# Designing an antibody Fv against GemA/Gp16

The target, a phage GemA/Gp16 family protein from Edwardsiella tarda: MRSNAIKLIHVARRTLGLDDETYRAMLATVIPGKSSCRDMSLQELKKVINALEDKGFIVKAAKRPRRMTS

The starting Fv, numbered sequentially along each chain: VH: QVQLKQSGPGLVQPSQSLSITCTVSGFSLTSYEVHWVRQSPGKGLEWLGVIAIGGNTEYNTPFTSRLSINKDNSKSQVFFKMNSLQSNDTAIYYCARISGFDDGGLDYWGQGTLVTVSA VL: DILLTQSPVILSVSPGERVSFSCRASQSVLDILHWYQQRTNGSPRLLIKYATQSVSGIPSRFSGSGSGTDFTLSINSVESEDIADYYCQQTLDDPLTFGAGTKLELK

A model of the two together, with the target as the first chain:
């Protein structure tokens, strides 16, 4: 599950065309004090996915991530 | 200049531990994660694990019970330890830096440490 | 695990010829695939990142193409210093995996 979340974040970053600095800054804004997915818990990774969805990332129809309420 | 320099023993007795120190220069361990890869005739290039910028580690599944990676940011050193070596662990062991993102290529590699596990 | 299949096992060419290396992934890795050169007794050297992107210090005769599951590394005019093994690697999904390599040799 955690590996799937990291994979999805890599897909989203590439799809949205985020450069390294923008991506690292986005991570640190969403999860204060962290700028690498490998340092994040599953809960933190889900927050990053939600932030990427807010930027326009859309997951393919086989499984659509829902907006996280918490 | 970016460099990764490796140390550690070349010959290891069966069931003993392997320790390799990777000393980096030209970049900060607070800005780049370091990966470990080995190369053997039987399995080719094989990813072993990573220590992330913040110090978290991920290990390839076959190694989770016997591999430990640590680092000291102030000394620019990454420490690789693998326990319970057997003959099929004979390989060249590398530390390598990832370029930029978590999904980047390994842009700088150590010189490699040949580890031979005696019969 | 994502399997990377490289072909052929050995490429034999004359200096100055164009050569291409194939890497096929068992599932899509998008463009998150990298190419390495390894000379005898040397460490791997990153040649191409993200399937097509140049790497500083790498001669312009090296180029990459492809996406998804089918990738190609090309050398447009082989030089003697290009005698080496060539590997592809995916970094989309853990465990990170490498192809088995293609050996380039000169006739």
């Amino acid at each position: 599950m955690r590996s799937n979340a990291i994979k999805l974040i890599h897909v989203a970053r590439r799809t949205l065309g985020l450069d390294d600095e923008t991506y690292r800054a986005m991570l640190a804004t969403v999860i204060p004090g962290k700028s690498s997915c490998r340092d994040m818990s599953l809960q933190e990774l889900k927050k990053v996915i939600n932030a990427l969805e807010d930027k326009g990332f859309i997951v393919k129809a086989a499984k659509r991530p829902r907006r996280m309420t918490s | 200049q970016v460099q990764l320099k490796q140390s550690g023993p070349g010959l290891v007795q069966p069931s003993q531990s392997l320790s390799i120190t990777c000393t980096v220069s030209g970049f900060s361990l607070t800005s780049y994660e370091v990966h470990w890869v080995r190369q053997s005739p039987g399995k080719g290039l094989e990813w072993l694990g990573v220590i992330a910028i913040g110090g978290n580690t991920e290990y390839n599944t076959p190694f989770t019970s016997r591999l430990s990676i640590n680092k000291d940011n102030s000394k620019s050193q990454v420490f690789f330890k693998m326990n319970s070596l057997q003959s099929n662990d004979t390989a060249i062991y590398y530390c390598a830096r990832i370029s930029g993102f978590d999904d980047g290529g390994l842009d700088y590699w150590g010189q490699g440490t040949l580890v031979t596990v005696s019969a | 695990d994502i399997l990377l299949t490289q072909s052929p096992v050995i490429l034999s060419v004359s200096p100055g010829e164009r050569v291409s290396f194939s890497c096929r992934a068992s599932q899509s890795v998008l463009d998150i695939l990298h190419w390495y050169q390894q000379r005898t007794n040397g460490s791997p050297r990153l040649l191409i990142k993200y399937a097509t992107q140049s790497v500083s210090g790498i001669p312009s005769r090296f180029s990459g193409s492809g996406s998804g599951t089918d990738f190609t590394l090309s050398i447009n005019s082989v030089e003697s210093e290009d005698i080496a093994d060539y590997y592809c690697q995916q970094t989309l999904d853990d465990p990170l995996t490498f192809g088995a390599g293609t050996k380039l040799e000169l006739k």

All structures and binding effects here are computed predictions, with no experimental measurement behind them.

## The loops facing target R38, D39 and R14

Problem: Suppose we introduce VL L96N. What happens to binding?

Solution: Binding is predicted to stay put. Leucine and asparagine both only graze target R38, so this CDR-L3 position probably contributes little. The starting design remains the incumbent, the best so far.

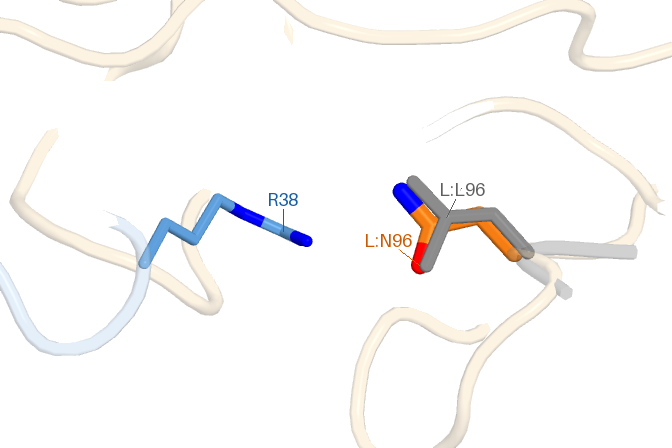
VL L96N beside target R38, with the old side chain gray, the new one orange and target residues blue. Each close-up shows one of several predicted models, with close polar atoms joined by dashes; some don't hold up in repeat predictions, and the text doesn't count them.

Problem: Is the VH G55R variant a stronger binder?

Solution: No, it is predicted to bind about as well, and the incumbent stays. Arginine could pair with target D39, but like the glycine it replaces in CDR-H2, it hardly reaches that residue.

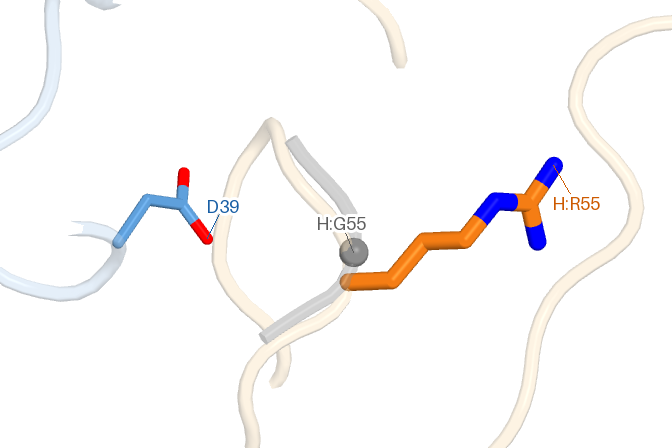
VH G55R near target D39.

Problem: What happens to binding in the VL Y50D variant?

Solution: It likely stays put, so the mutation is dropped. In CDR-L2, a ring lying against target R14 gives way to a salt bridge. Meanwhile, VH G100 loses its backbone hydrogen bond to target R24, so gains and losses may cancel.

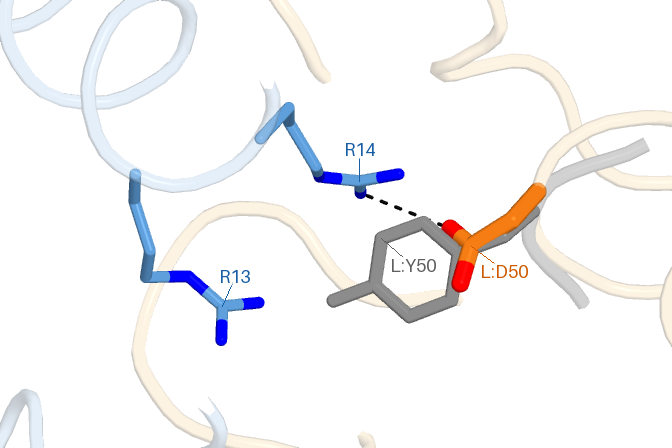
VL Y50D with target R13 and R14.

Problem: Does VH V50I + VH E58K + VL Y50F outperform the incumbent?

Solution: No, it is predicted to underperform badly and is discarded. The original residues meet target R38, R2 and R14, respectively, but the variant has no reliably modelled placement. Lysine may repel target R2 where glutamate formed a salt bridge, though this step cannot single out a cause.

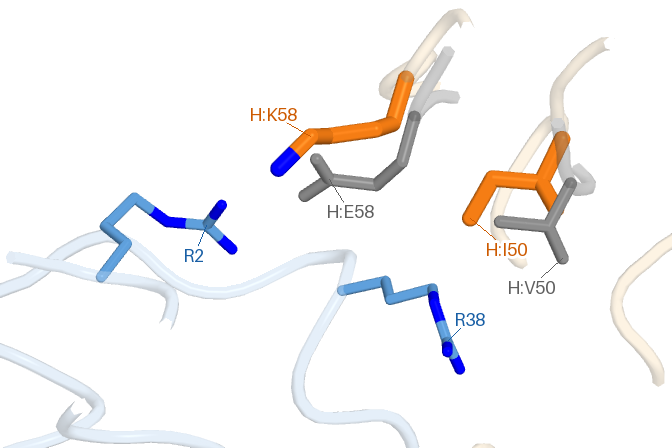
VH E58K and VH V50I with target R2 and R38.

## CDR-H2 and the CDR-L3 contact with target K7

Problem: In what direction, if any, would VH G54A + VH G55L + VL L92Y move binding?

Solution: Downward, by prediction, so the incumbent stands. VH A54 keeps the backbone hydrogen bond to target D39 and adds packing, VH L55 only skims that residue, and VL Y92 rests against target K7 as leucine did. VH D102 loses its salt bridge to target R24, but the contacts give no clear explanation.

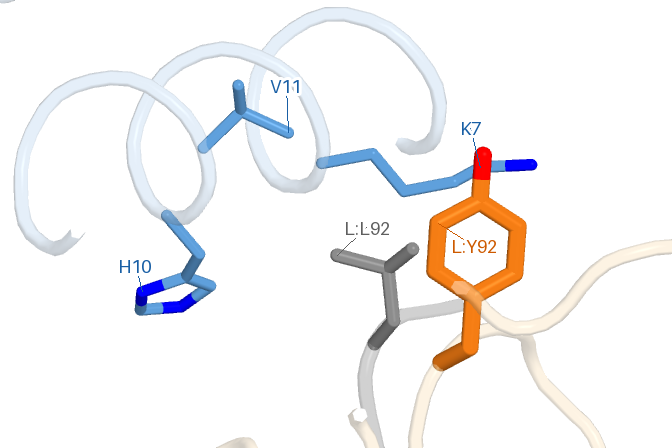
VL L92Y with target K7, H10 and V11.

Problem: If the VL L92I variant were built, would it beat the incumbent?

Solution: Probably not; they are predicted to be even, and leucine stays. Both residues lie against target K7, suggesting that either greasy side chain suits the hydrocarbon stem of a lysine.

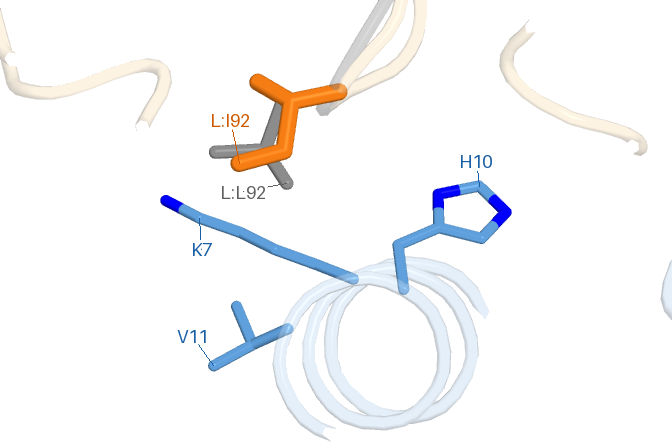
VL L92I with target K7, H10 and V11.

## The CDR-H3 tip and the CDR-H2 edge

Problem: Suppose we introduce VH F101S. What happens to binding?

Solution: Predicted binding increases, and this variant becomes the incumbent. Phenylalanine sat against target R13, D19, D20 and Y23, a mostly charged patch. Serine keeps the Y23 contact and hydrogen-bonds to R13 and D20, while neighboring VH D102 gains a hydrogen bond to target Y23. A small hydroxyl seems to suit this polar surface better than a ring that covers charges without bonding to them.

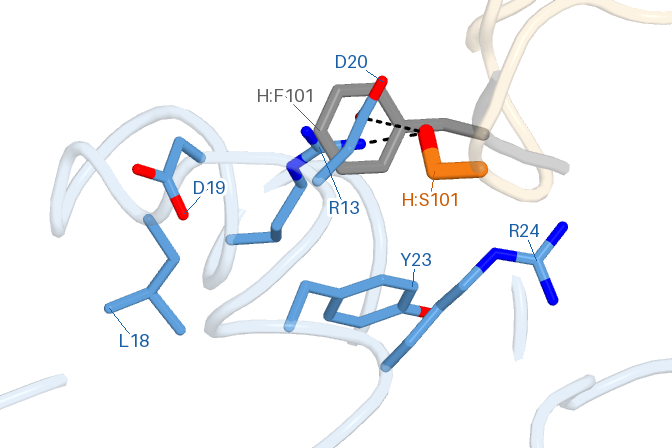
VH F101S among target R13, D19, D20, Y23 and R24.

Problem: Is the VH E58T variant a stronger binder?

Solution: No, its predicted binding is about the same, and glutamate is kept. Threonine gives up the salt bridge to target R2 and only brushes target R38. That bridge appears dispensable, perhaps because water competes for both charges.

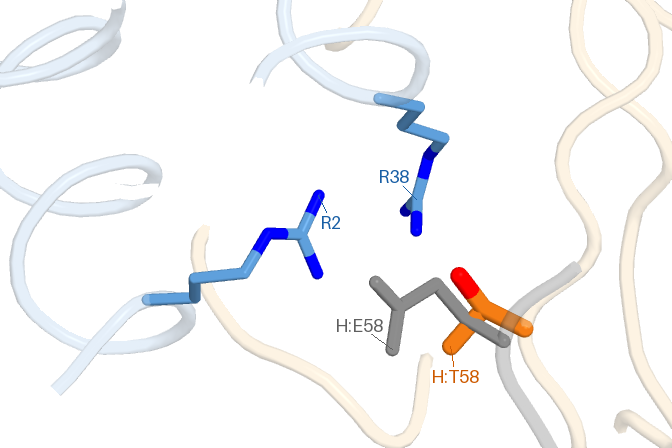
VH E58T with target R2 and R38.

Problem: What happens to binding in the VH G54L variant?

Solution: It likely goes up, making this the new incumbent. Glycine offered only a backbone hydrogen bond to target D39. Leucine preserves it and nestles against target K34 and D39, while the VH I53 backbone also bonds to D39. The added side chain plausibly fills empty space and steadies the loop.

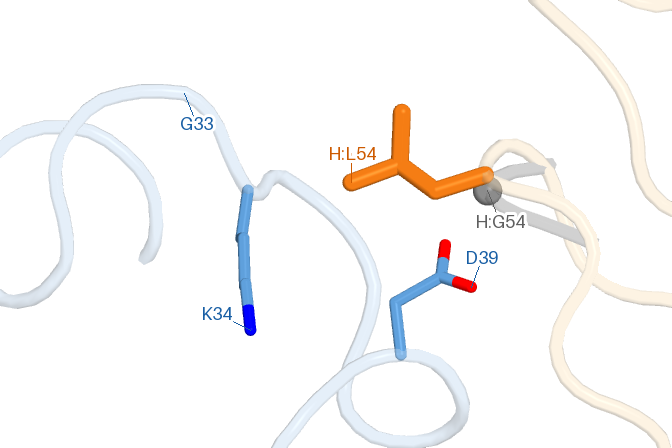
VH G54L with target G33, K34 and D39.

## Contacts along the target's helices

Problem: Does VH S101E + VL D93E + VL L96G outperform the incumbent?

Solution: No, it is predicted to do far worse and is dropped. Beforehand, VH S101 hydrogen-bonds to target R13 and D20, VL D93 forms a salt bridge with target K7, and VL L96 grazes target R38. The variant's position on the target is too uncertain to read new contacts. Glutamate near target D20 could be repelled, but any of the mutations may be responsible.

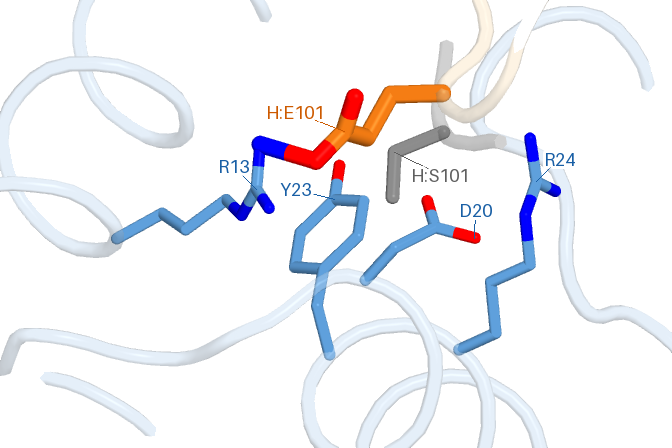
VH S101E with target R13, D20, Y23 and R24.

Problem: In what direction, if any, would VH G55K + VL L30W + VL D31F move binding?

Solution: Sharply downward in the prediction, leaving the incumbent in place. VH K55 stays at the fringe of target D39, and VL W30 takes over leucine's contact with target V11. VL F31 still touches target R14 but cannot form aspartate's salt bridge. That loss, or crowding by the rings in CDR-L1, could account for the drop.

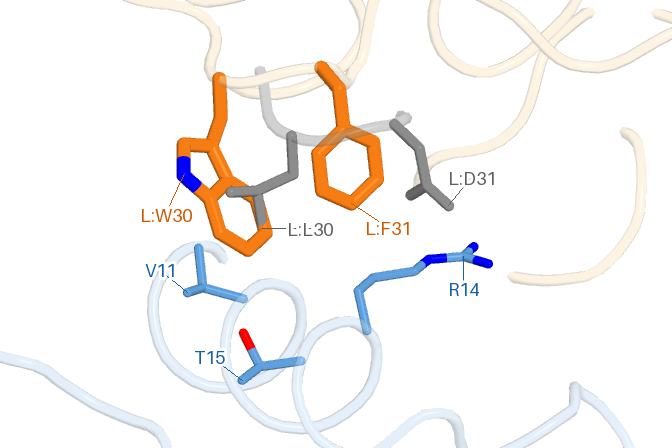
VL L30W and VL D31F with target V11, R14 and T15.

Problem: If VH N56L + VH D103N + VL Y50K were built, would it beat the incumbent?

Solution: Probably not; it is predicted to fall far short and is set aside. VH L56 touches target D39 but loses asparagine's hydrogen bonds to target R38 and D39. VH N103 reduces a salt bridge with target R13 to a hydrogen bond, and VL K50 puts a positive charge beside that arginine, where tyrosine had hydrogen-bonded. Each change looks unfavorable, though their shares are unknown.

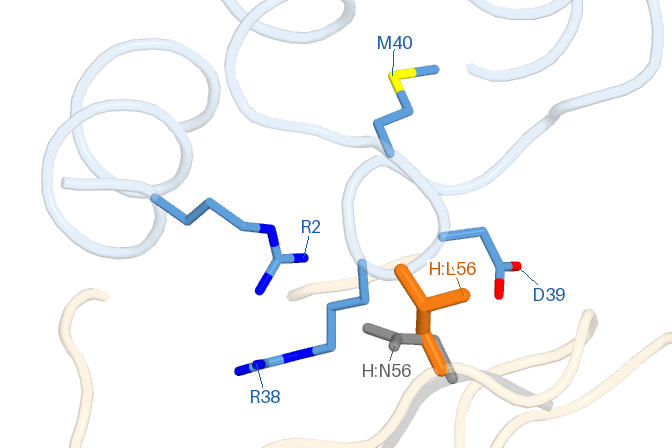
VH N56L with target R2, R38, D39 and M40.

## Around target R38, R14 and H10

Problem: Suppose we introduce VH A52S. What happens to binding?

Solution: Predicted binding decreases, so alanine stays. Its methyl group rests against target R38, whereas serine hydrogen-bonds to target D39. VH N56 also finds a new bond to D39, but the backbone-mediated bonds from VH I53 and N56 to this target segment disappear. The hydroxyl seems to disrupt a better network than it creates.

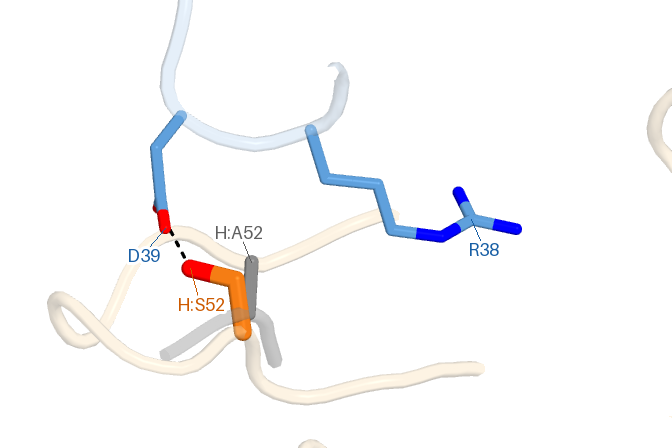
VH A52S with target R38 and D39.

Problem: Is VH S31P + VH V50L + VL Y50S a stronger binder?

Solution: Yes, it is predicted to be stronger and becomes the incumbent. VH S31 scarcely reached target R24, and proline makes no lasting contact. VH L50 lies against target R38 as valine did, although VH E33 loses its salt bridge there. VL S50 replaces tyrosine's contacts with target R13 and R14 by a hydrogen bond to R14, and VH D103 gains a salt bridge to that arginine. Removing the ring may make room for this bridge, but it also appeared with VL Y50D without a net gain, so credit belongs to the combination.

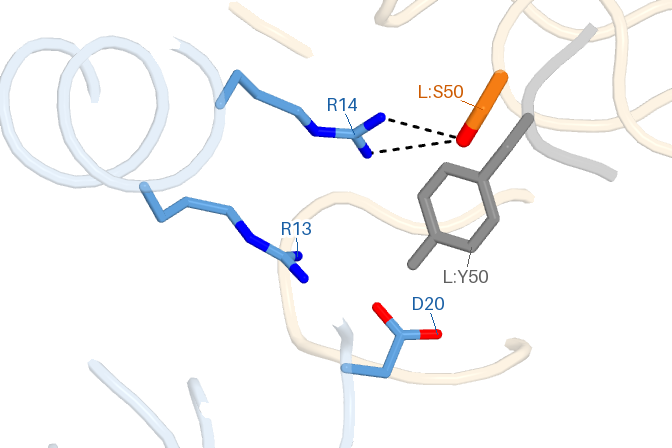
VL Y50S with target R13, R14 and D20.

Problem: What happens to binding in the VL L92D variant?

Solution: It likely goes down steeply, and leucine is retained. Aspartate still touches target K7 and adds a hydrogen bond to target H10, while VH N56, S101 and D102 each lose contact with part of the target. These shifts do not readily explain so large a drop. Since isoleucine was tolerated, the cost may lie in burying a charge at a position suited to hydrocarbon.

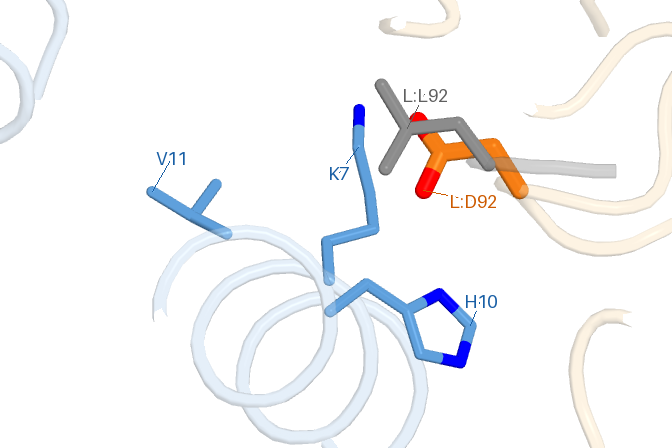
VL L92D with target K7, H10 and V11.

## What the target wants from a binder

The best design overall carries VH S31P + V50L + G54L + F101S and VL Y50S. It has a confidently modelled interface and is predicted to bind far better than the start.

Its sequence: VH: QVQLKQSGPGLVQPSQSLSITCTVSGFSLTPYEVHWVRQSPGKGLEWLGLIAILGNTEYNTPFTSRLSINKDNSKSQVFFKMNSLQSNDTAIYYCARISGSDDGGLDYWGQGTLVTVSA VL: DILLTQSPVILSVSPGERVSFSCRASQSVLDILHWYQQRTNGSPRLLIKSATQSVSGIPSRFSGSGSGTDFTLSINSVESEDIADYYCQQTLDDPLTFGAGTKLELK

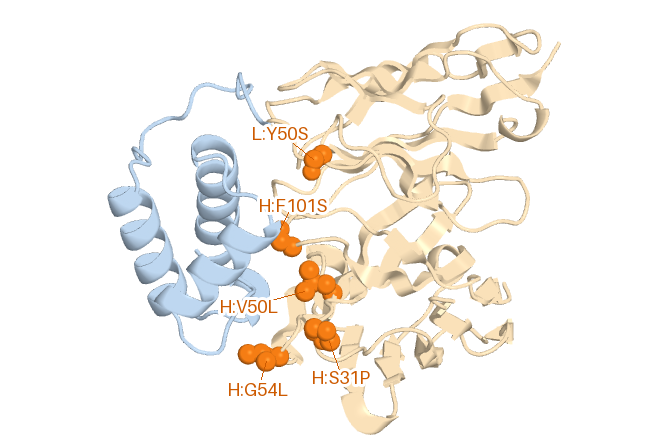
The final complex, with the target pale blue, the binder pale orange and side chains that differ from the start as orange spheres.

The predictions favor small polar or acidic side chains along the target's charged helices. The clearest case is serine at VH 101, between target R13 and D20. The best design also keeps VH D102 against target H10 and Y23, VH D103 against R13 and R14, and VL D31 and S50 against R14. VL D93 and D94 pair with target K7 and R38. None of these other positions has its best residue established by a single mutation.

Hydrocarbon is favored at selected spots: leucine at VH 54 against target K34 and D39, alanine at VH 52 against target R38, and leucine or isoleucine at VL 92 against target K7. The CDR-H2 hydrogen bonds from VH 53, 54 and 56 to the target's R38–D39 segment appear worth preserving. VH 55, VH 58 and VL 96 each tolerate the one substitution tried alone.

The predictions argue against phenylalanine at VH 101, serine at VH 52 and especially aspartate at VL 92. Less certainly, because the mutations came in groups, they discourage bulky rings in CDR-L1, lysine facing target R2 or R13, and glutamate beside target D20.